The starting design is a nanobody modelled against a largely helical surface of a DUF433 domain-containing protein, with all three CDR loops in contact. Every structure and outcome here reflects a prediction of the interface rather than an experiment.

Target: MLNLERITFDRQIMAGQACIRGMRIPVSLVVNLVANGKPIEEILEEYPDLEAEDIRQSLLYAAWLTQDKIYSIKTA

Starting design: QVQLVESGGGVVQPGRSLRLSCAASGFTHLVLRIGWYRQAPGKQRELVASINVLLGSINYADSVKGRFTISRDNSKNTMYLQMNSLKPEDTAVYYCATYTLDLETLRYYDHWGQGTQVTVSS

The predicted pose of the binder on its target:
């Protein structure tokens, strides 16, 4: 399992959905914004509580969760 | 380095079929979108078909809907374009392309193949 410390699960926050650092910002929001082509800089401007690493870990989490290896991520 | 290699182009008569392949290698980025584009002489490059990898959705140009099918084989890092009922208007150089995100820098990149010629003529 990747080290994804910024991805949190709290039953009192959005019914335990995967969220970012205990905030009411679900991972699914970030994944959807990126998938639909929203520039990363705009995401960070619209959600000033988010950091670049939050986006990075959200995408890694989503890619890891797929049961299909459709999202190939390689490290150098 | 990302490398995209197209194959399967050729000269065919109207109404016939071709299947294009795009073999991909060297990815170190998150792949966001994969697709086929085409460019006829004197025209701008246009989208033919694409797959949004994160959402799983597929988009086709209106001119090819019902005739072309995009697909992929995840185990081989290969994308396909099945082209049925070909028309002279489909004559073009066909390019496969990917749109990726470098998770280290959060920068987006376009990657393009060299293109394969498809000619539909009687």
């Amino acid at each position: 399992m990747l080290n994804l410390e910024r991805i949190t699960f709290d039953r009192q926050i959005m019914a335990g959905q995967a969220c970012i650092r205990g905030m009411r910002i679900p991972v699914s929001l970030v994944v959807n914004l990126v998938a639909n082509g929203k520039p990363i800089e705009e995401i960070l401007e619209e959600y000033p509580d988010l950091e670049a690493e939050d986006i990075r870990q959200s995408l890694l989490y989503a890619a890891w969760l797929t049961q299909d290896k459709i999202y190939s991520i390689k490290t150098a | 380095q990302v490398q995209l290699v197209e194959s399967g182009g050729g000269v065919v008569q109207p109404g016939r079929s071709l299947r294009l392949s795009c073999a991909a290698s060297g990815f170190t980025h998150l792949v966001l979108r994969i697709g086929w584009y085409r460019q006829a002489p004197g025209k701008q490059r246009e989208l033919v078909a694409s797959i949004n990898v994160l959402l799983g959705s597929i988009n086709y140009a209106d001119s090819v809907k019902g005739r072309f099918t995009i697909s992929r084989d995840n185990s081989k890092n290969t994308m396909y374009l099945q082209m049925n009922s070909l028309k002279p208007e489909d004559t073009a150089v066909y390019y496969c392309a990917t749109y990726t995100l470098d998770l280290e820098t959060l920068r987006y990149y376009d990657h393009w193949g060299q293109g394969t010629q498809v000619t539909v003529s009687s």

Numbering is sequential along each chain, not by an antibody scheme. The binder's CDR1 touches target Val34, Leu59 and Ile73, while CDR2 gathers around target Ala35, near the end of a helix. CDR3 covers target Ile40, Ala52, Leu59 and Leu60 and hydrogen-bonds to target Lys38 and Arg56. Each step makes one swap in the reference, the best binder design so far.

Step 1 is Arg33Gly in CDR1, where the arginine grazes target Ala35. The swap is predicted to be harmful. The binder can no longer be placed with confidence, possibly because glycine loosens the loop or leaves a gap.

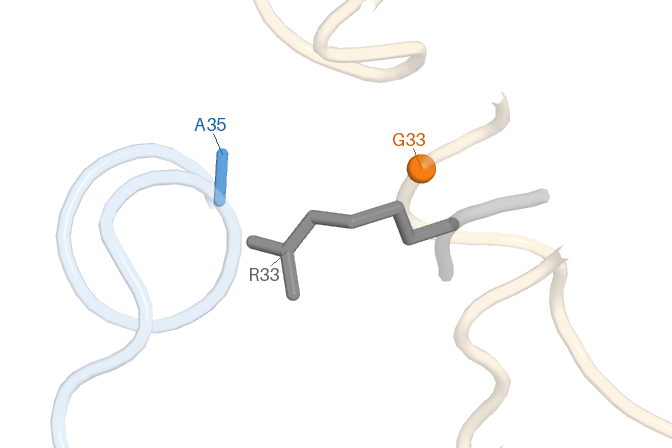
Arg33Gly beside target Ala35, with the old side chain in gray, the new in orange and target residues in blue. Here and below, any dashes link polar atoms that lie close in one sampled model; only those that persist from model to model count as bonds in the text.

Step 2, Leu54Thr, changes a CDR2 leucine resting on target Ala35. The variant is a poorer predicted binder, with no reliable placement. Threonine may be too short and polar for this spot.

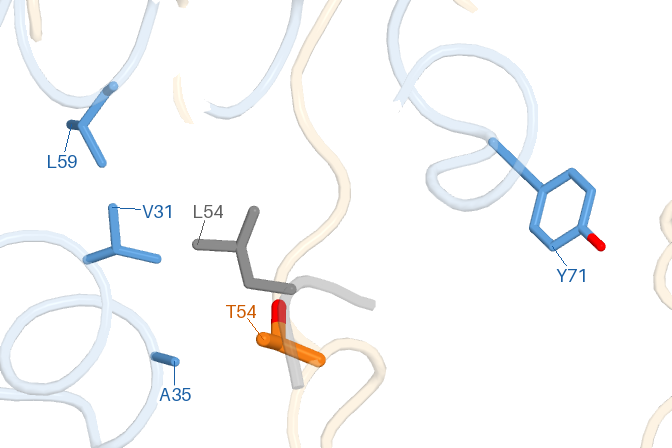
Leu54Thr with target Val31, Ala35, Leu59 and Tyr71.

Step 3 is Leu103Ile in CDR3. The leucine lies against target Leu59 and Leu60, and its backbone hydrogen-bonds to target Arg56. The swap is predicted to be harmless, and the reference stays. Isoleucine keeps these contacts and adds packing on that arginine, suggesting either isomer fits.

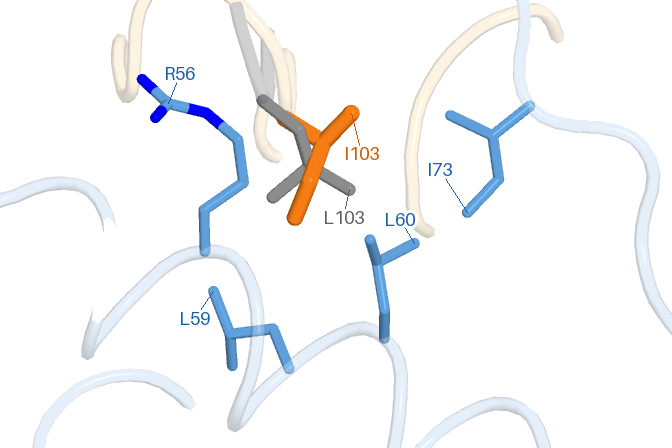
Leu103Ile with target Arg56, Leu59, Leu60 and Ile73.

Step 4, Leu55Tyr, replaces another CDR2 leucine touching target Ala35. It is predicted to be harmful. No dependable complex emerges, perhaps because the ring is hard to accommodate against the helix.

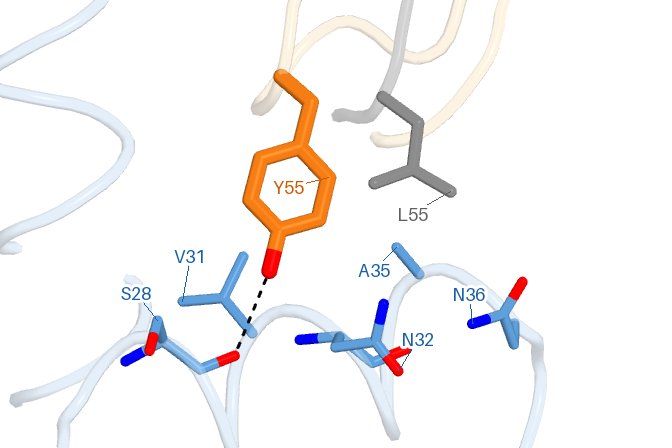
Leu55Tyr with target Ser28, Val31, Asn32, Ala35 and Asn36.

Step 5 is Asn52Ile in CDR2, where the asparagine hydrogen-bonds to the backbone of target Ala35. This gives a better predicted binder, which becomes the reference. Isoleucine packs against that alanine, and binder Leu55 gains contact with target Asn32. Nonpolar cover probably suits the alanine's methyl group better than an amide does.

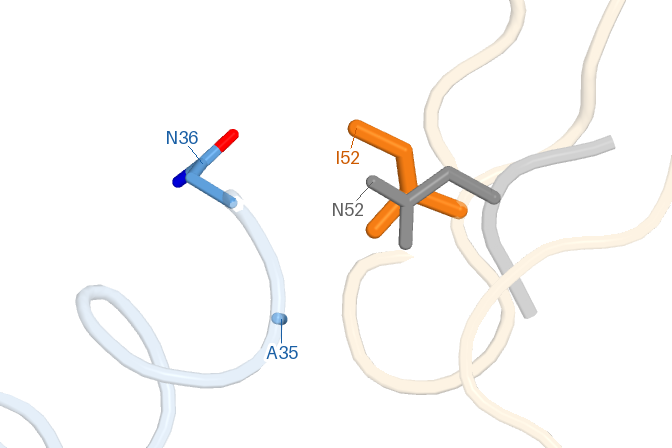
Asn52Ile with target Ala35 and Asn36.

Step 6, Leu54Trp, changes a leucine that now sits among target Val31, Ala62 and Ala63. The swap is predicted to be harmful and leaves the binder's position uncertain. The indole is probably too large for this patch between helices.

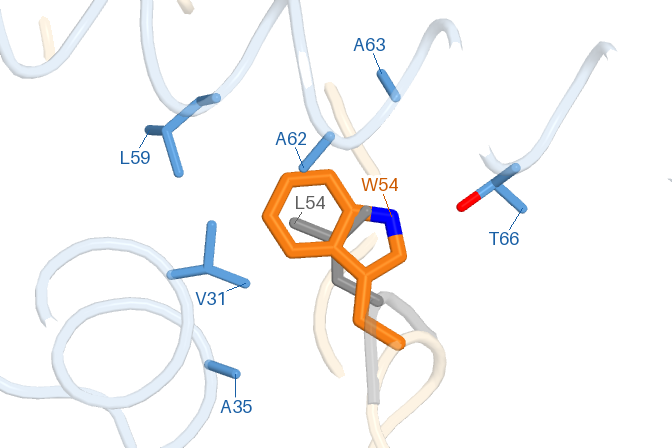
Leu54Trp with target Val31, Ala35, Leu59, Ala62, Ala63 and Thr66.

Step 7 is Ile52Tyr, at the isoleucine covering target Ala35. The result is a poorer predicted binder that lacks a trustworthy placement. The site seems to welcome a compact nonpolar group but not a long aromatic one.

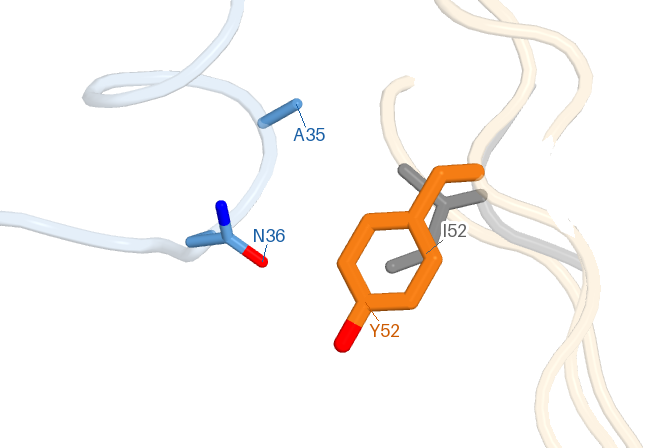
Ile52Tyr with target Ala35 and Asn36.

Step 8, Tyr99Leu, replaces a CDR3 tyrosine with no consistent target contact. It is predicted to be helpful and joins Asn52Ile in the reference. Leucine only brushes target Val34, Ala35 and Gly37. Elsewhere, binder Leu32 gains target Ala35, while target Asp68 picks up packing from binder Val53 and a salt bridge from binder Arg72. The smaller side chain may let its neighbours settle closer.

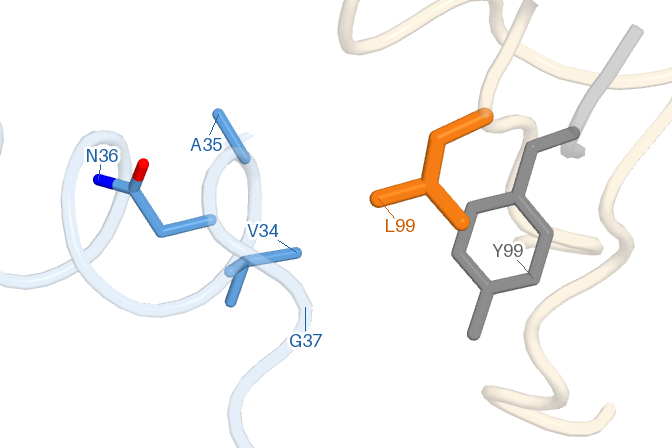
Tyr99Leu with target Val34, Ala35, Asn36 and Gly37.

Step 9 is Arg33Gln, at an arginine that now hydrogen-bonds to the backbone of target Ala35. The swap is predicted to be harmless but is not carried forward. Glutamine also bonds to that backbone, so a flexible donor appears to matter more than a positive charge.

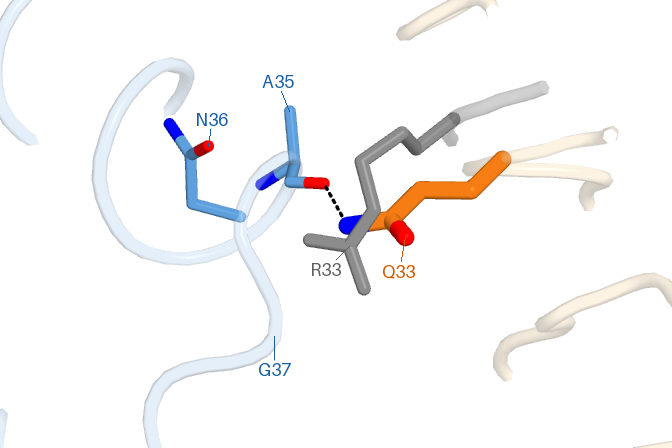
Arg33Gln with target Ala35, Asn36 and Gly37.

Step 10, Val53Tyr, alters a CDR2 valine lying against target Asp68. Predicted binding is about the same, and the reference stays. Tyrosine merely skims target Thr66, which suggests the valine's contact contributes little.

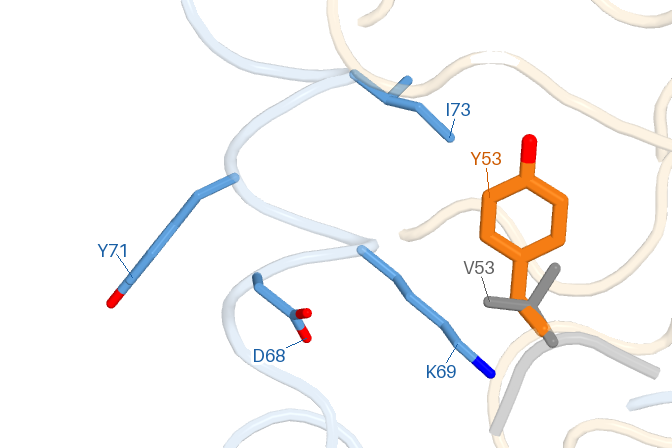
Val53Tyr with target Asp68, Lys69, Tyr71 and Ile73.

Step 11 is Thr28Ser in CDR1, where the threonine makes no lasting contact with the target. It is predicted to be harmless and is not kept. Serine makes none either. Binder Val53 and Arg72 both let go of target Asp68, so those contacts look dispensable.

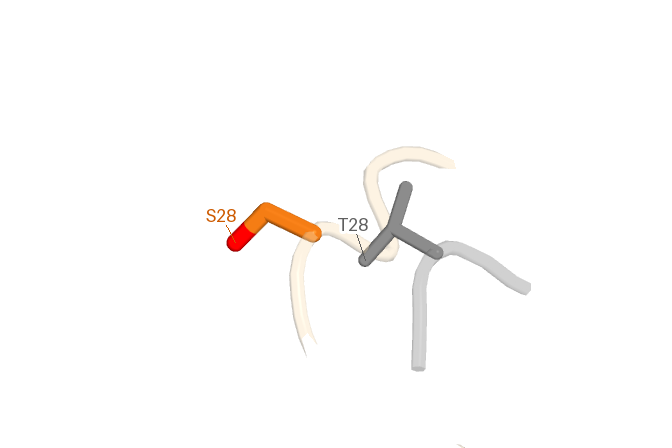
Thr28Ser, with no target residue near enough to draw.

Step 12, Arg33Phe, again replaces the arginine bonded to the backbone of target Ala35. The variant is a far poorer predicted binder and cannot be positioned reliably. Phenylalanine has no side-chain donor, and its rigid ring may also crowd the end of the helix.

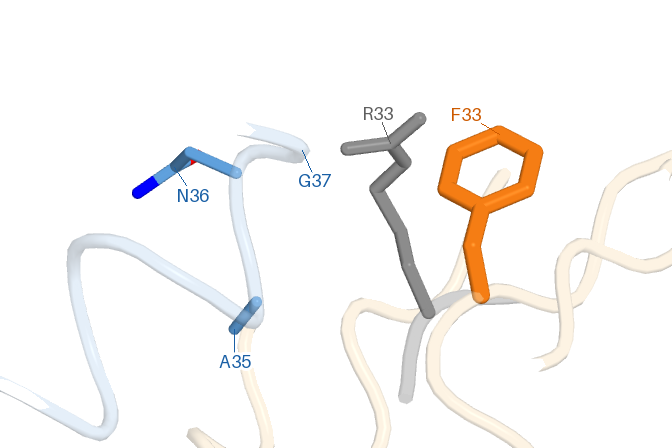
Arg33Phe with target Ala35, Asn36 and Gly37.

Step 13 repeats Leu55Tyr, with the leucine now against target Ser28, Val31 and Asn32. The swap is predicted to be harmful here too. Tyrosine hydrogen-bonds to the backbones of target Ser28 and Asn32 and keeps most of the packing, but binder Ile52 loses target Ala35 and binder Val53 loses target Asp68. Fitting the ring may displace CDR2 at a cost the new bonds cannot repay.

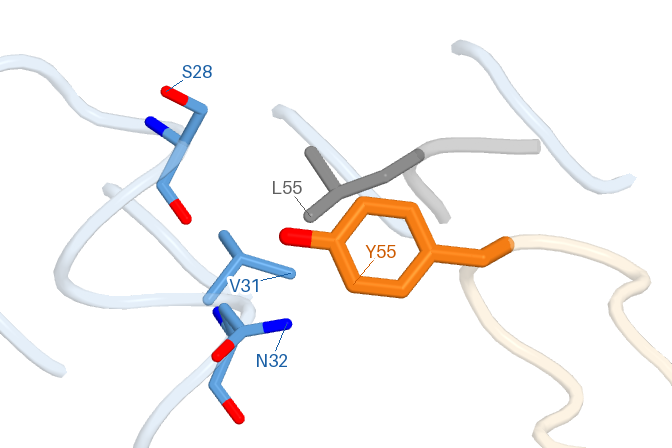
Leu55Tyr with target Ser28, Val31 and Asn32.

Step 14 is Val31Ile in the binder's CDR1, where the valine touches target Ile70 and Tyr71. It is predicted to be harmless, leaving the reference unchanged. Isoleucine holds no consistent contact, so this touch on a target loop is probably peripheral.

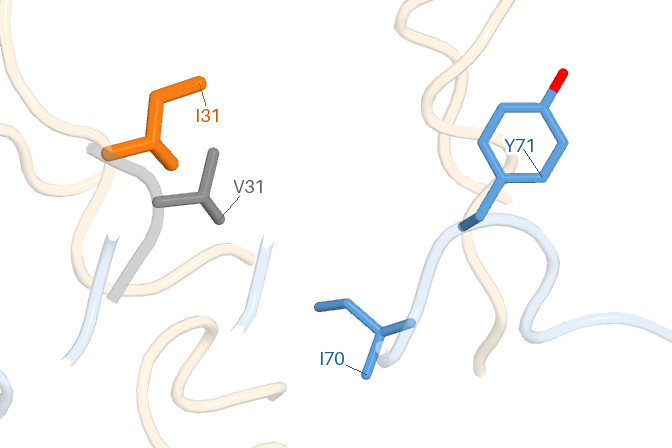
Binder Val31Ile with target Ile70 and Tyr71.

Step 15, Leu54Pro, changes the leucine set among target Val31, Ala62 and Ala63. It yields a poorer predicted binder. Proline keeps the first two contacts but misses the third, and may also constrain the loop. Taken with threonine and tryptophan, this points to a need for leucine's size and nonpolar reach.

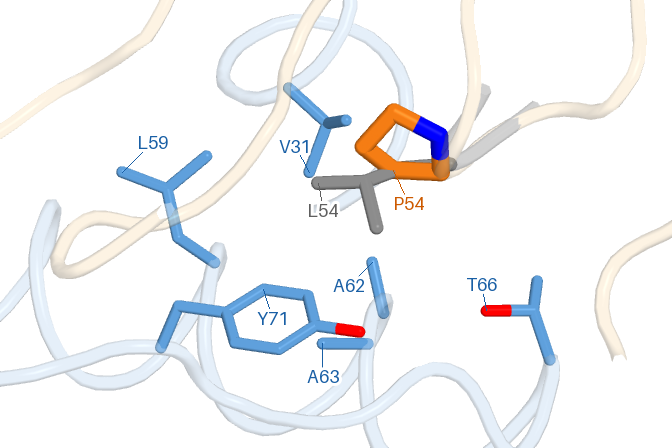
Leu54Pro with target Val31, Leu59, Ala62, Ala63, Thr66 and Tyr71.

Step 16 is Tyr108Phe in CDR3. The tyrosine lies across target Val34, Gly37, Lys38 and Ile40 and hydrogen-bonds to the backbones of that valine and lysine. The swap is predicted to be harmful. Phenylalanine retains the packing but loses the bonds, implying that the hydroxyl matters in its own right.

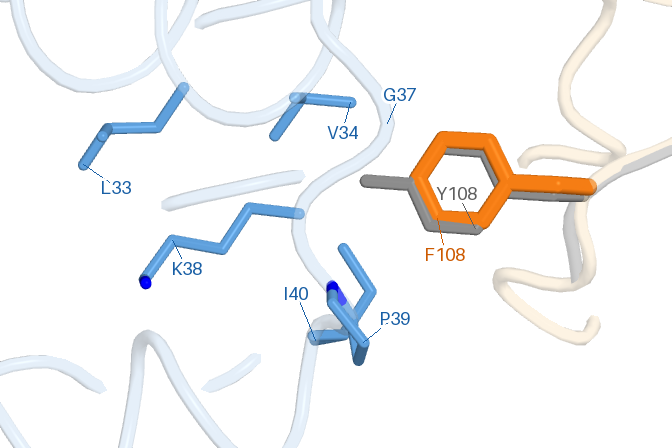
Tyr108Phe with target Leu33, Val34, Gly37, Lys38, Pro39 and Ile40.

Step 17, Leu101Ile, replaces a CDR3 leucine in glancing contact with target Val34 and Leu59. It is predicted to be helpful and enters the reference. Isoleucine packs against target Leu59, probably because branching nearer the backbone puts its bulk in a better place. Binder Val53 loses target Asp68 with no evident penalty.

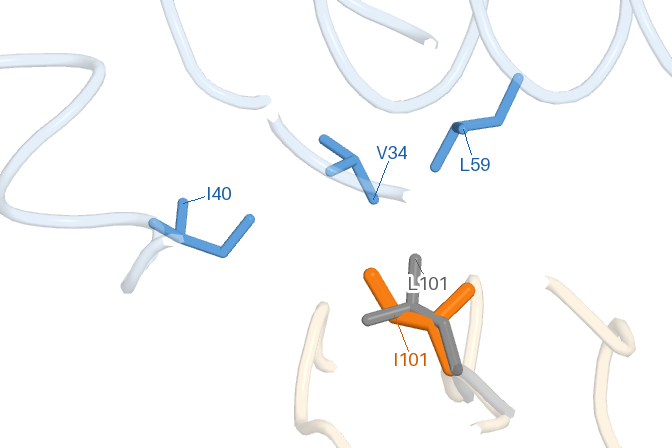
Leu101Ile with target Val34, Ile40 and Leu59.

The best design in the series carries Asn52Ile, Tyr99Leu and Leu101Ile. It is a far better predicted binder than the start, though confidence in its modelled interface is only moderate.

Final design: QVQLVESGGGVVQPGRSLRLSCAASGFTHLVLRIGWYRQAPGKQRELVASIIVLLGSINYADSVKGRFTISRDNSKNTMYLQMNSLKPEDTAVYYCATLTIDLETLRYYDHWGQGTQVTVSS

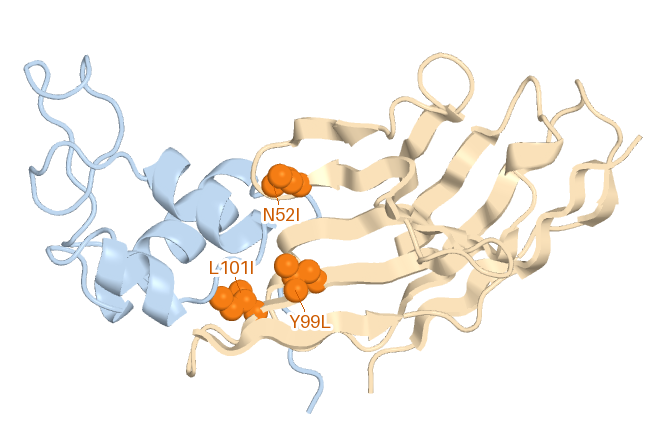
The whole final complex, with the target in pale blue, the binder in pale orange and the side chains that differ from the start as orange spheres.

Against this target, the predictions favor medium-sized aliphatic side chains on the helical surface. In CDR2, that means Ile52 on target Ala35, Leu54 among target Val31, Ala62 and Ala63, and Leu55 on target Val31 and Asn32. In CDR3, it means Ile101 and either leucine or isoleucine at 103 against target Leu59, with leucine preferred over tyrosine at 99. Binder Leu32 and Leu106 also supply packing, though neither is varied.

The favored polar contacts mostly involve backbone. Binder position 33 suits a flexible donor, arginine or glutamine, for target Ala35, and binder Tyr108 does better with its hydroxyl for target Val34 and Lys38. The main chain of binder residues 103 and 104 holds target Arg56. Binder positions 28, 31 and 53 tolerate the swaps tried. The predictions disfavor the aromatic rings tried at binder positions 33, 52, 54 and 55, along with glycine at 33, threonine or proline at 54, and phenylalanine at 108.